User: The target is a eukaryotic protein containing a 2Fe-2S ferredoxin-type domain.

Target sequence: MRLAVRRLLAVRRAAPRTLRCSARALSDKVSFTFVEEGEEVPVAVEHGKTLLEAAHANEVDLEGACDGSLACSTCHLILEQELYDQLPPPEEEELDMLDLAFGLTDTSRLGCQLKVGPEFEGAKFTLPGPDT

Starting minibinder: DEELYRRAREIKKAWLERIARRAYENTGGDLAIVRKAVRAHEREFYEILEKYGPRVILENLGERFLRRQ

Computed backbone of the complex, before any changes:
């Protein structure tokens, strides 16, 4: 488990020449949160990366064993209803694999099929557990 | 309880069989990926069983076990 207080060490990279510092300085990145067993893990991820890639880059334990080939459900994530409704519906192959997922919910998607976009800003993606 | 664990193992077999079948269909018969998917879900099964016990398996997966066509 993380002692998250100690993970703020890496902020000094952008210090020089930040005369026009703004929230848009990270405009190619979207900030959102993975929820793993009730623990919130905030991340900032480039547009176009999948949620599976985002989880792996940030040490979130999302397995994704089939590397996005829709052959498994180990990249299963639970979305908030509002975001789920905004996204294009899953294709038939994704739905077929989701039907076999542990912890399936009405707002479940496979993280390898979801690419980070502006609509993910501030969203939460929950890893499945028995309390869902 | 031995009976709950026995039933959980029966669910495992049916669940992994369906995963293999679905993975085969979704990948156009790529057996290497199918094998990888089955192994990953078997690991997931035993992690759930170890962490939460057999009742969680019966409740979450068991109801779908009997949904055979």
């Amino acid at each position: 488990m993380r002692l998250a207080v100690r993970r703020l060490l890496a902020v000094r990279r952008a210090a020089p020449r930040t005369l026009r510092c703004s929230a848009r300085a990270l405009s190619d990145k979207v900030s959102f949160t993975f929820v793993e067993e009730g623990e919130e893990v905030p991340v900032a991820v480039e547009h176009g990366k999948t949620l599976l890639e985002a989880a792996h880059a940030n040490e979130v334990d999302l397995e994704g064993a089939c590397d996005g080939s829709l052959a498994c459900s180990t990249c299963h994530l639970i979305l908030e209803q509002e975001l789920y409704d905004q996204l294009p519906p899953p294709e038939e192959e994704e739905l077929d694999m989701l039907d076999l997922a542990f912890g399936l919910t009405d707002t479940s998607r496979l993280g390898c099929q979801l690419k980070v976009g502006p609509e993910f800003e501030g969203a939460k993606f929950t890893l499945p557990g028995p309390d869902t | 309880d031995e009976e709950l664990y026995r039933r959980a193992r029966e669910i495992k077999k049916a669940w992994l069989e369906r995963i293999a079948r679905r993975a085969y269909e979704n990948t156009g018969g790529d057996l290497a990926i199918v094998r990888k998917a089955v192994r990953a879900h078997e690991r997931e099964f035993y992690e759930i069983l170890e962490k939460y016990g057999p009742r969680v398996i019966l409740e979450n997966l068991g109801e779908r076990f009997l949904r055979r066509q």

Where is the site?

Advisor: Mostly on target loops, including Glu63 to Thr74 and Ala101 to Leu104, plus a helical stretch from Glu93 to Leu100. All three binder helices contribute. The structures and outcomes are predictions, with no binding measurements behind them. Each variant is built on the best design so far, called the template.

User: Binder Arg18, in helix 1, rests against target Leu100. Which binds more tightly, Arg18Ala or the starting design?

Advisor: Arg18Ala is predicted to, and becomes the template. Alanine still touches Leu100, so the long charged chain seems unnecessary. Binder His41 gains a hydrogen bond to target Ser73, while binder Arg22 loses one to target Asp96.

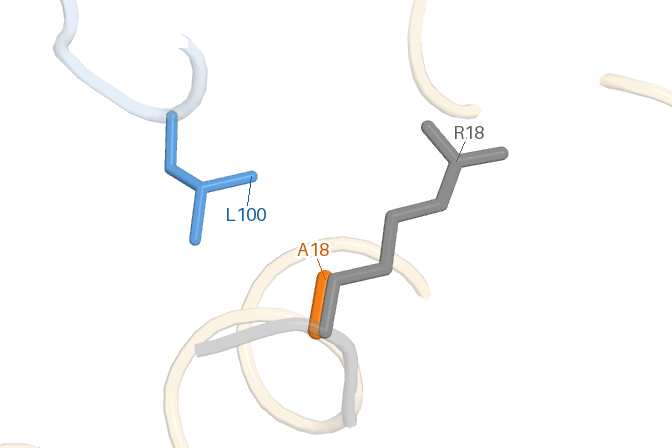
Arg18Ala beside Leu100, with the old side chain gray, the new one orange and target residues blue. In every panel, a dashed line is a polar contact in that particular model; the text follows the consensus of the predictions, so the two can differ.

User: Binder Arg22 lies against target Asp96, Met97 and Leu100, forming a salt bridge with Asp96. In helix 2, Ala40 grazes target Glu63, Ala65 and Thr74, and Ile48 meets target Phe102. Does Arg22Ser/Ala40Met/Ile48Phe improve recognition?

Advisor: No, predicted recognition worsens sharply. No reliable bound arrangement emerges, so the new contacts are unknown, and no single mutation can be blamed.

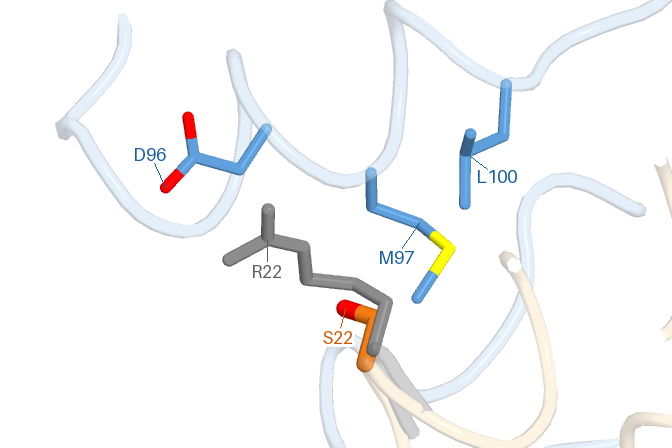
Arg22Ser, overlaid on the earlier pose, with target Asp96, Met97 and Leu100.

User: Glu44, in binder helix 2, only brushes target Thr74 and Phe102. Quick check on Glu44Asp: gain, loss, or wash?

Advisor: A predicted gain, and it joins the template. Asp44 sits near target Glu63, where like charges should repel, so the contacts don't explain the benefit.

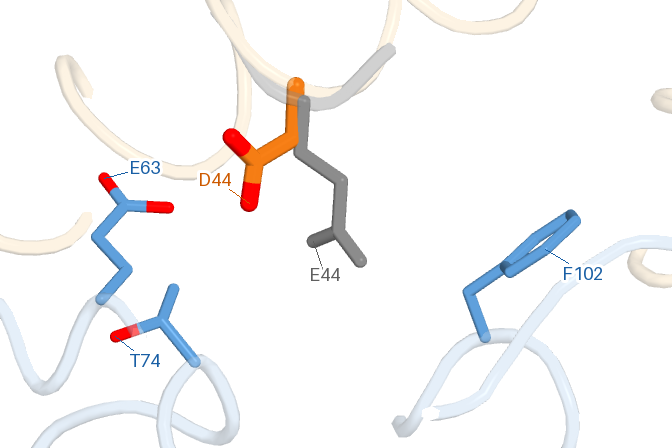
Glu44Asp with target Glu63, Thr74 and Phe102.

User: Binder Ala18 touches target Leu100, Asp44 neighbors target Glu63, and Arg64 in helix 3 hydrogen-bonds to the target backbone at Asp99 and Ala101. Which binds more tightly, Ala18Arg/Asp44His/Arg64Trp or the template?

Advisor: The template, by a wide computed margin. Trp64 meets Leu100 and keeps the Asp99 bond but drops the one to Ala101. Arg18 still reaches Leu100, His44 hardly contacts Glu63, and binder Arg22 loses its salt bridge. Two favorable mutations are also removed, so tryptophan's share is unclear.

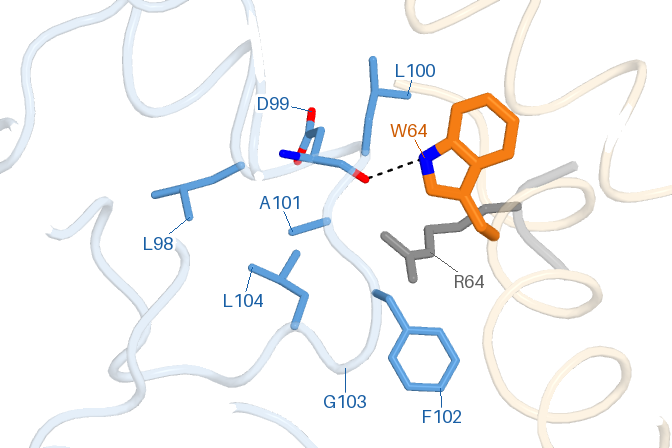
Arg64Trp with target Leu98 through Leu104.

User: Does Asp44His alone, replacing that acid near target Glu63, improve recognition?

Advisor: No, modelled recognition worsens. Histidine hydrogen-bonds to target Glu63 and leans on Thr74, yet these attractive contacts don't pay off. Since aspartate also beats glutamate, the position may prefer a short side chain.

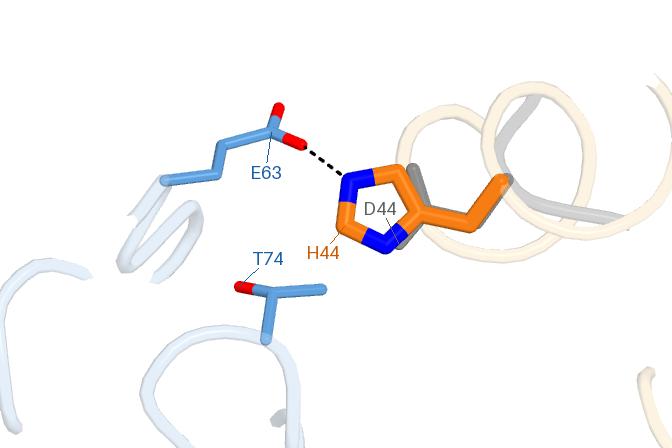
Asp44His with target Glu63 and Thr74.

User: Trp15, in binder helix 1, hydrogen-bonds to the backbone of target Leu100. Is Trp15Ile a gain, loss, or wash?

Advisor: A large predicted loss. Isoleucine scarcely reaches Leu100 and lacks the ring NH that donates the bond, which probably matters. A new salt bridge from binder Arg68 to target Asp99 doesn't compensate.

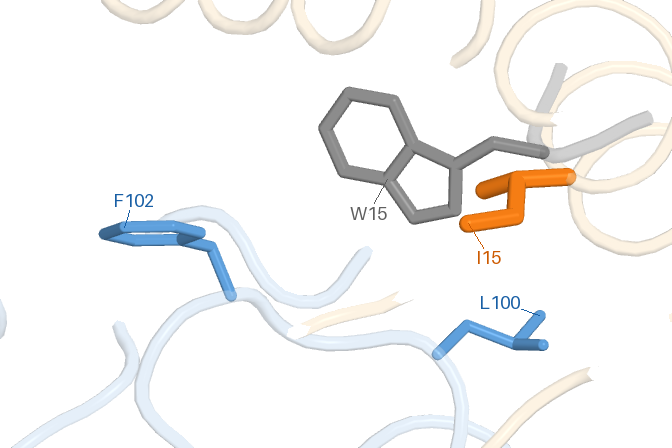
Trp15Ile with target Leu100 and Phe102.

User: Ala23, also in helix 1, sits against target Ala71. Compare Ala23Leu with the template: which binds more tightly?

Advisor: The template is predicted to, by far. Leucine adds contact with target Met97, but binder Arg22 loses its own, and binder Asn26 loses its hydrogen bond to target Leu70. The bulk likely crowds its neighbors.

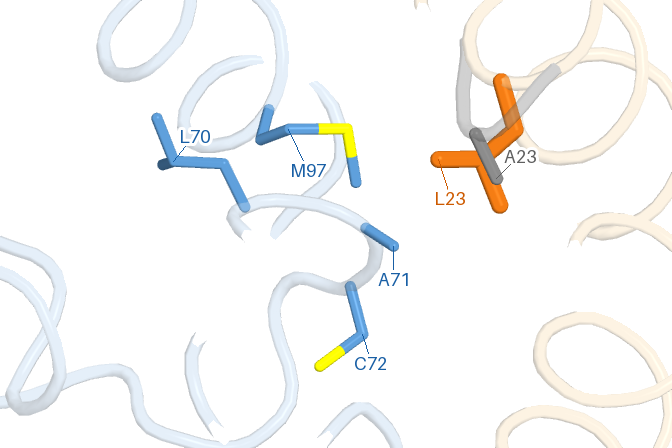
Ala23Leu with target Leu70, Ala71, Cys72 and Met97.

User: Arg43, in binder helix 2, forms a salt bridge with target Glu63. Does Arg43Val improve recognition?

Advisor: No, predicted recognition is about the same, and the template stays. Valine makes no lasting target contact, suggesting the bridge contributes little.

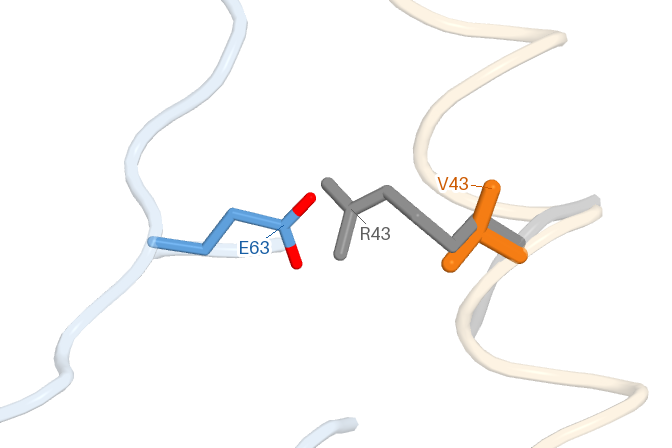
Arg43Val with target Glu63.

User: Back to binder Trp15 and its bond to target Leu100. Trp15Phe: gain, loss, or wash?

Advisor: A computed loss. Phenylalanine only skims Leu100 and cannot donate the hydrogen bond. An aromatic ring seems a closer substitute than isoleucine, but insufficient by itself.

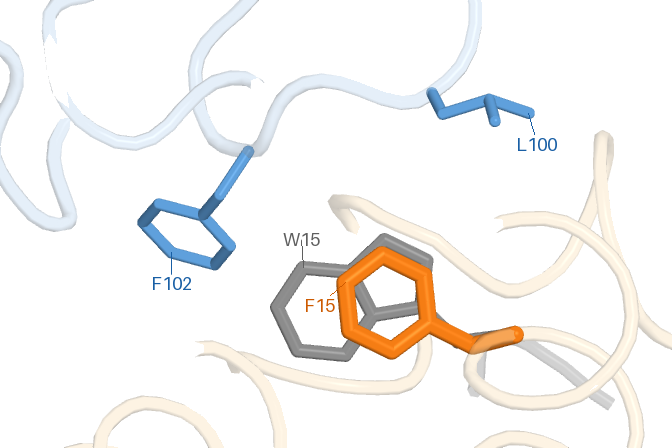
Trp15Phe with target Leu100 and Phe102.

User: Asn60, in binder helix 3, touches target Phe102 and hydrogen-bonds to the Gly103 backbone. Which binds more tightly, Asn60Trp or the template?

Advisor: The template, as predicted here. Tryptophan keeps the Phe102 contact but gives up the backbone bond, which may account for the decline.

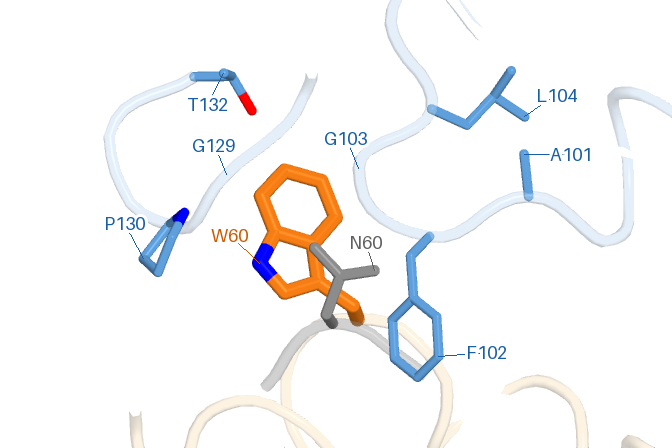
Asn60Trp with target Phe102, Gly103, Pro130 and their neighbors.

User: Arg43Lys keeps the positive charge that pairs with target Glu63. Does recognition improve?

Advisor: No, it is essentially unchanged in the prediction, so arginine stays. Lysine holds no stable contact either, again suggesting a dispensable bridge.

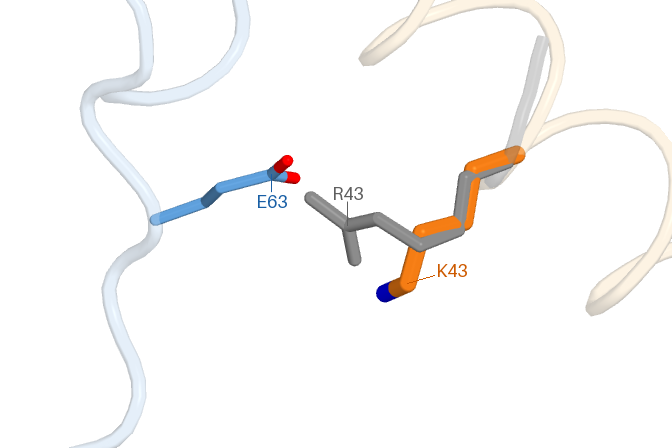
Arg43Lys with target Glu63.

User: Ile19, in binder helix 1, presses against target Leu100. Ile19Phe: gain, loss, or wash?

Advisor: A predicted loss. The ring reaches target Ser73 and Met97 as well as Leu100. It may fit the space less comfortably, though the contacts show no clear cause.

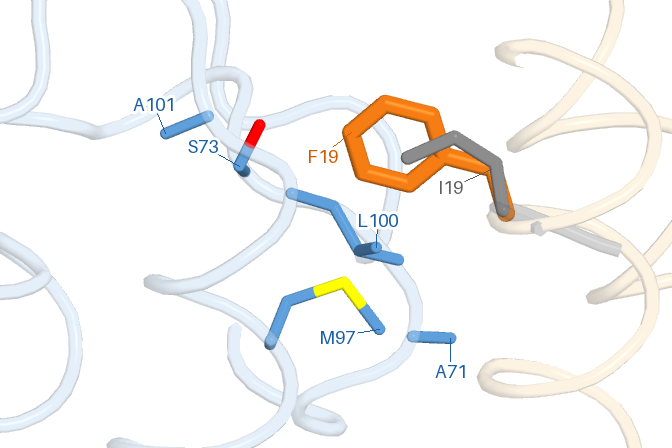
Ile19Phe with target Ala71, Ser73, Met97, Leu100 and Ala101.

User: Binder Ala18 meets target Leu100, Asp44 lies near target Glu63, and Lys51 in helix 2 forms a salt bridge with target Glu37. Which binds more tightly, Ala18Arg/Asp44Glu/Lys51Glu or the template?

Advisor: The template is expected to bind far more tightly. Arg18 keeps touching Leu100, Glu44 grazes target Phe102, and Glu51 loses the bridge. Reversing that charge may hurt, but its effect is mixed with the undoing of two earlier gains.

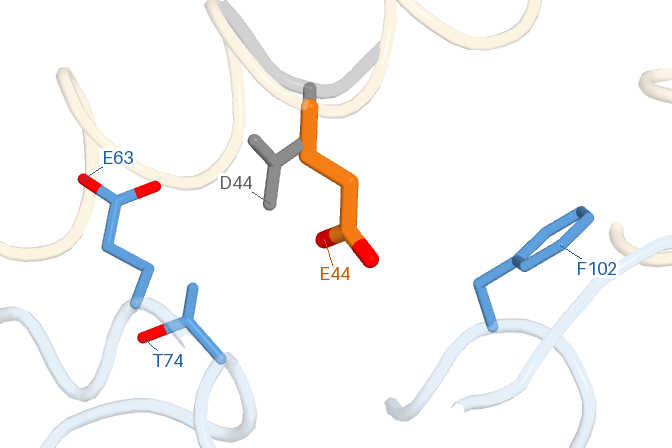
Asp44Glu with target Glu63, Thr74 and Phe102.

User: Binder Ala23 contacts target Ala71, and binder Asn60 engages target Phe102 and Gly103. The binder's own Glu63, in helix 3, has no consistent target partner. Does Ala23Gly/Asn60Asp/Glu63Pro improve recognition?

Advisor: Yes, predicted recognition improves, and all three enter the template. Gly23 lightly touches target Leu70, Ala71 and Met97, Asp60 preserves asparagine's contacts, and Pro63 still has no partner. Binder Asn26 and Ala37 now settle against target Leu70 and Ala71, respectively. Glycine may allow a closer approach, consistent with leucine's poor showing, but no variant isolates it.

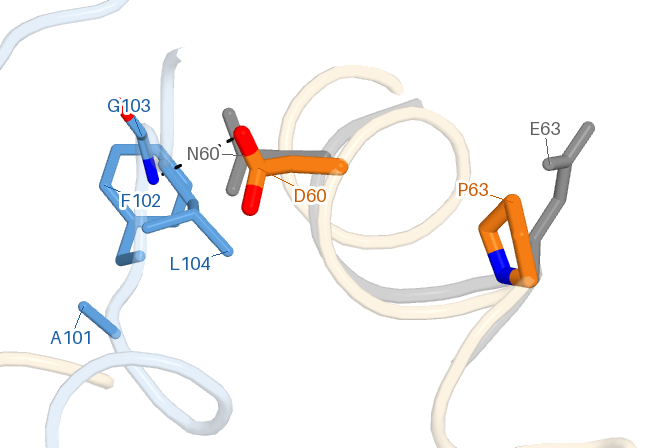
Asn60Asp/Glu63Pro with target Ala101 through Leu104.

User: His41, in binder helix 2, lies against target Cys72, Ser73 and Thr74 and hydrogen-bonds to the Ser73 backbone. His41Phe: gain, loss, or wash?

Advisor: A large computed loss. Phenylalanine touches the same residues without making the hydrogen bond, so histidine's polar nitrogen probably matters beyond the ring's shape.

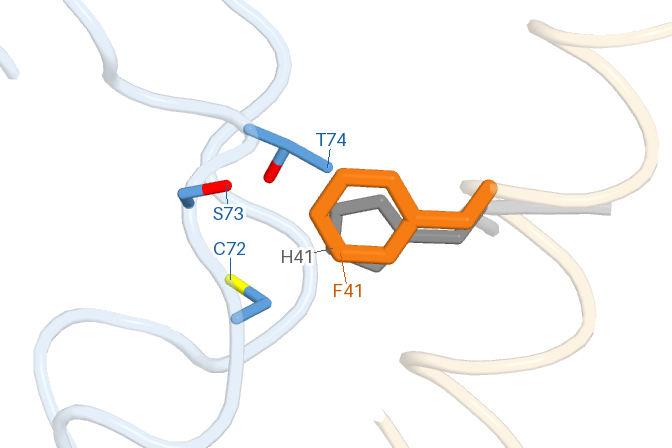
His41Phe with target Cys72, Ser73 and Thr74.

User: Leu61, in binder helix 3, rests on target Phe102. Which binds more tightly, Leu61Arg or the template?

Advisor: The template, by a large predicted margin. Arginine still meets Phe102 and adds hydrogen bonds with target Gly103, Gly129 and Thr132, but binder Asp60 loses its hold on Phe102 and Gly103. That disruption, plus a charge in a hydrophobic patch, likely outweighs the new bonds.

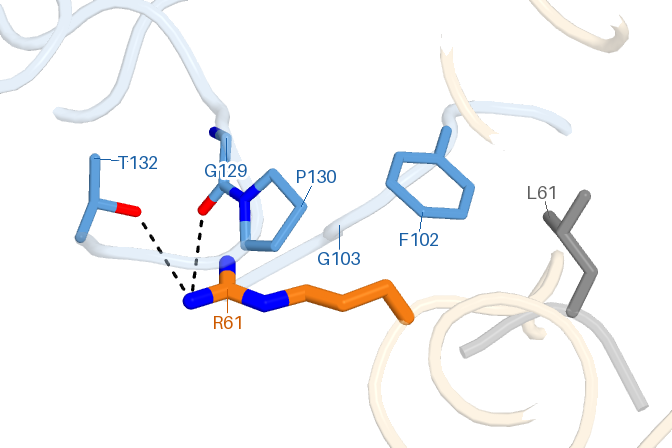
Leu61Arg, with the old binder overlaid on the new pose, beside target Phe102, Gly103, Gly129, Pro130 and Thr132.

User: Binder Ile48 also contacts target Phe102. Does Ile48Ala improve recognition?

Advisor: No, modelled recognition worsens. Alanine falls short of the target, and binder Val56 loses its Phe102 contact too, suggesting that isoleucine supports a hydrophobic cluster around that ring.

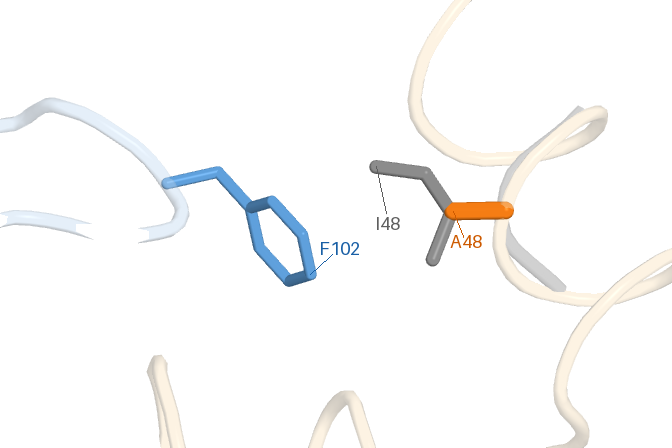
Ile48Ala with target Phe102.

User: Which design is best overall?

Advisor: The one carrying Arg18Ala/Ala23Gly/Glu44Asp/Asn60Asp/Glu63Pro. It is predicted to bind far better than the starting design, with a confidently modelled interface.

Final sequence: DEELYRRAREIKKAWLEAIARRGYENTGGDLAIVRKAVRAHERDFYEILEKYGPRVILEDLGPRFLRRQ

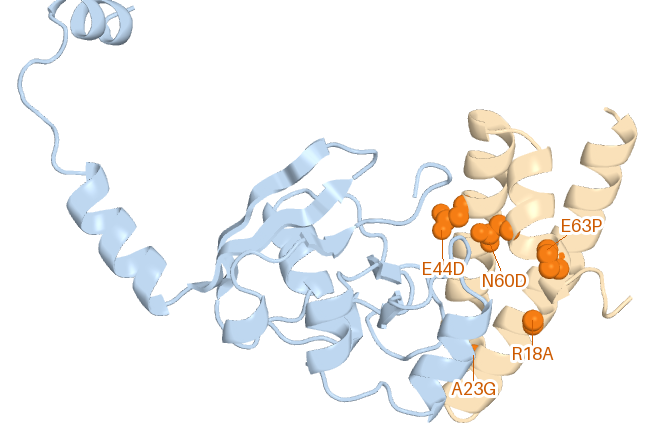
The final complex, with the target pale blue, the binder pale orange and the mutated side chains as orange spheres.

User: What does this target want from a binder?

Advisor: The predictions favor side chains that hydrogen-bond to the target's backbone. The clearest cases are binder Trp15 with target Leu100 and binder His41 with target Ser73. Binder Asn26, Asp60 and Arg64 make similar bonds, though their individual worth is less certain.

They also favor well-fitted hydrophobic contacts, with binder Ile19 on target Leu100 and binder Ile48, Val56 and Leu61 around target Phe102. Short side chains do best at binder positions 18 and 44, and probably 23, while position 43 tolerates losing its salt bridge.

The changes to avoid are extra bulk at binder positions 19, 23 and 60, nonpolar replacements at 15 and 41, alanine at 48 and arginine at 61. New contacts appear to be worth little when they displace those already in place.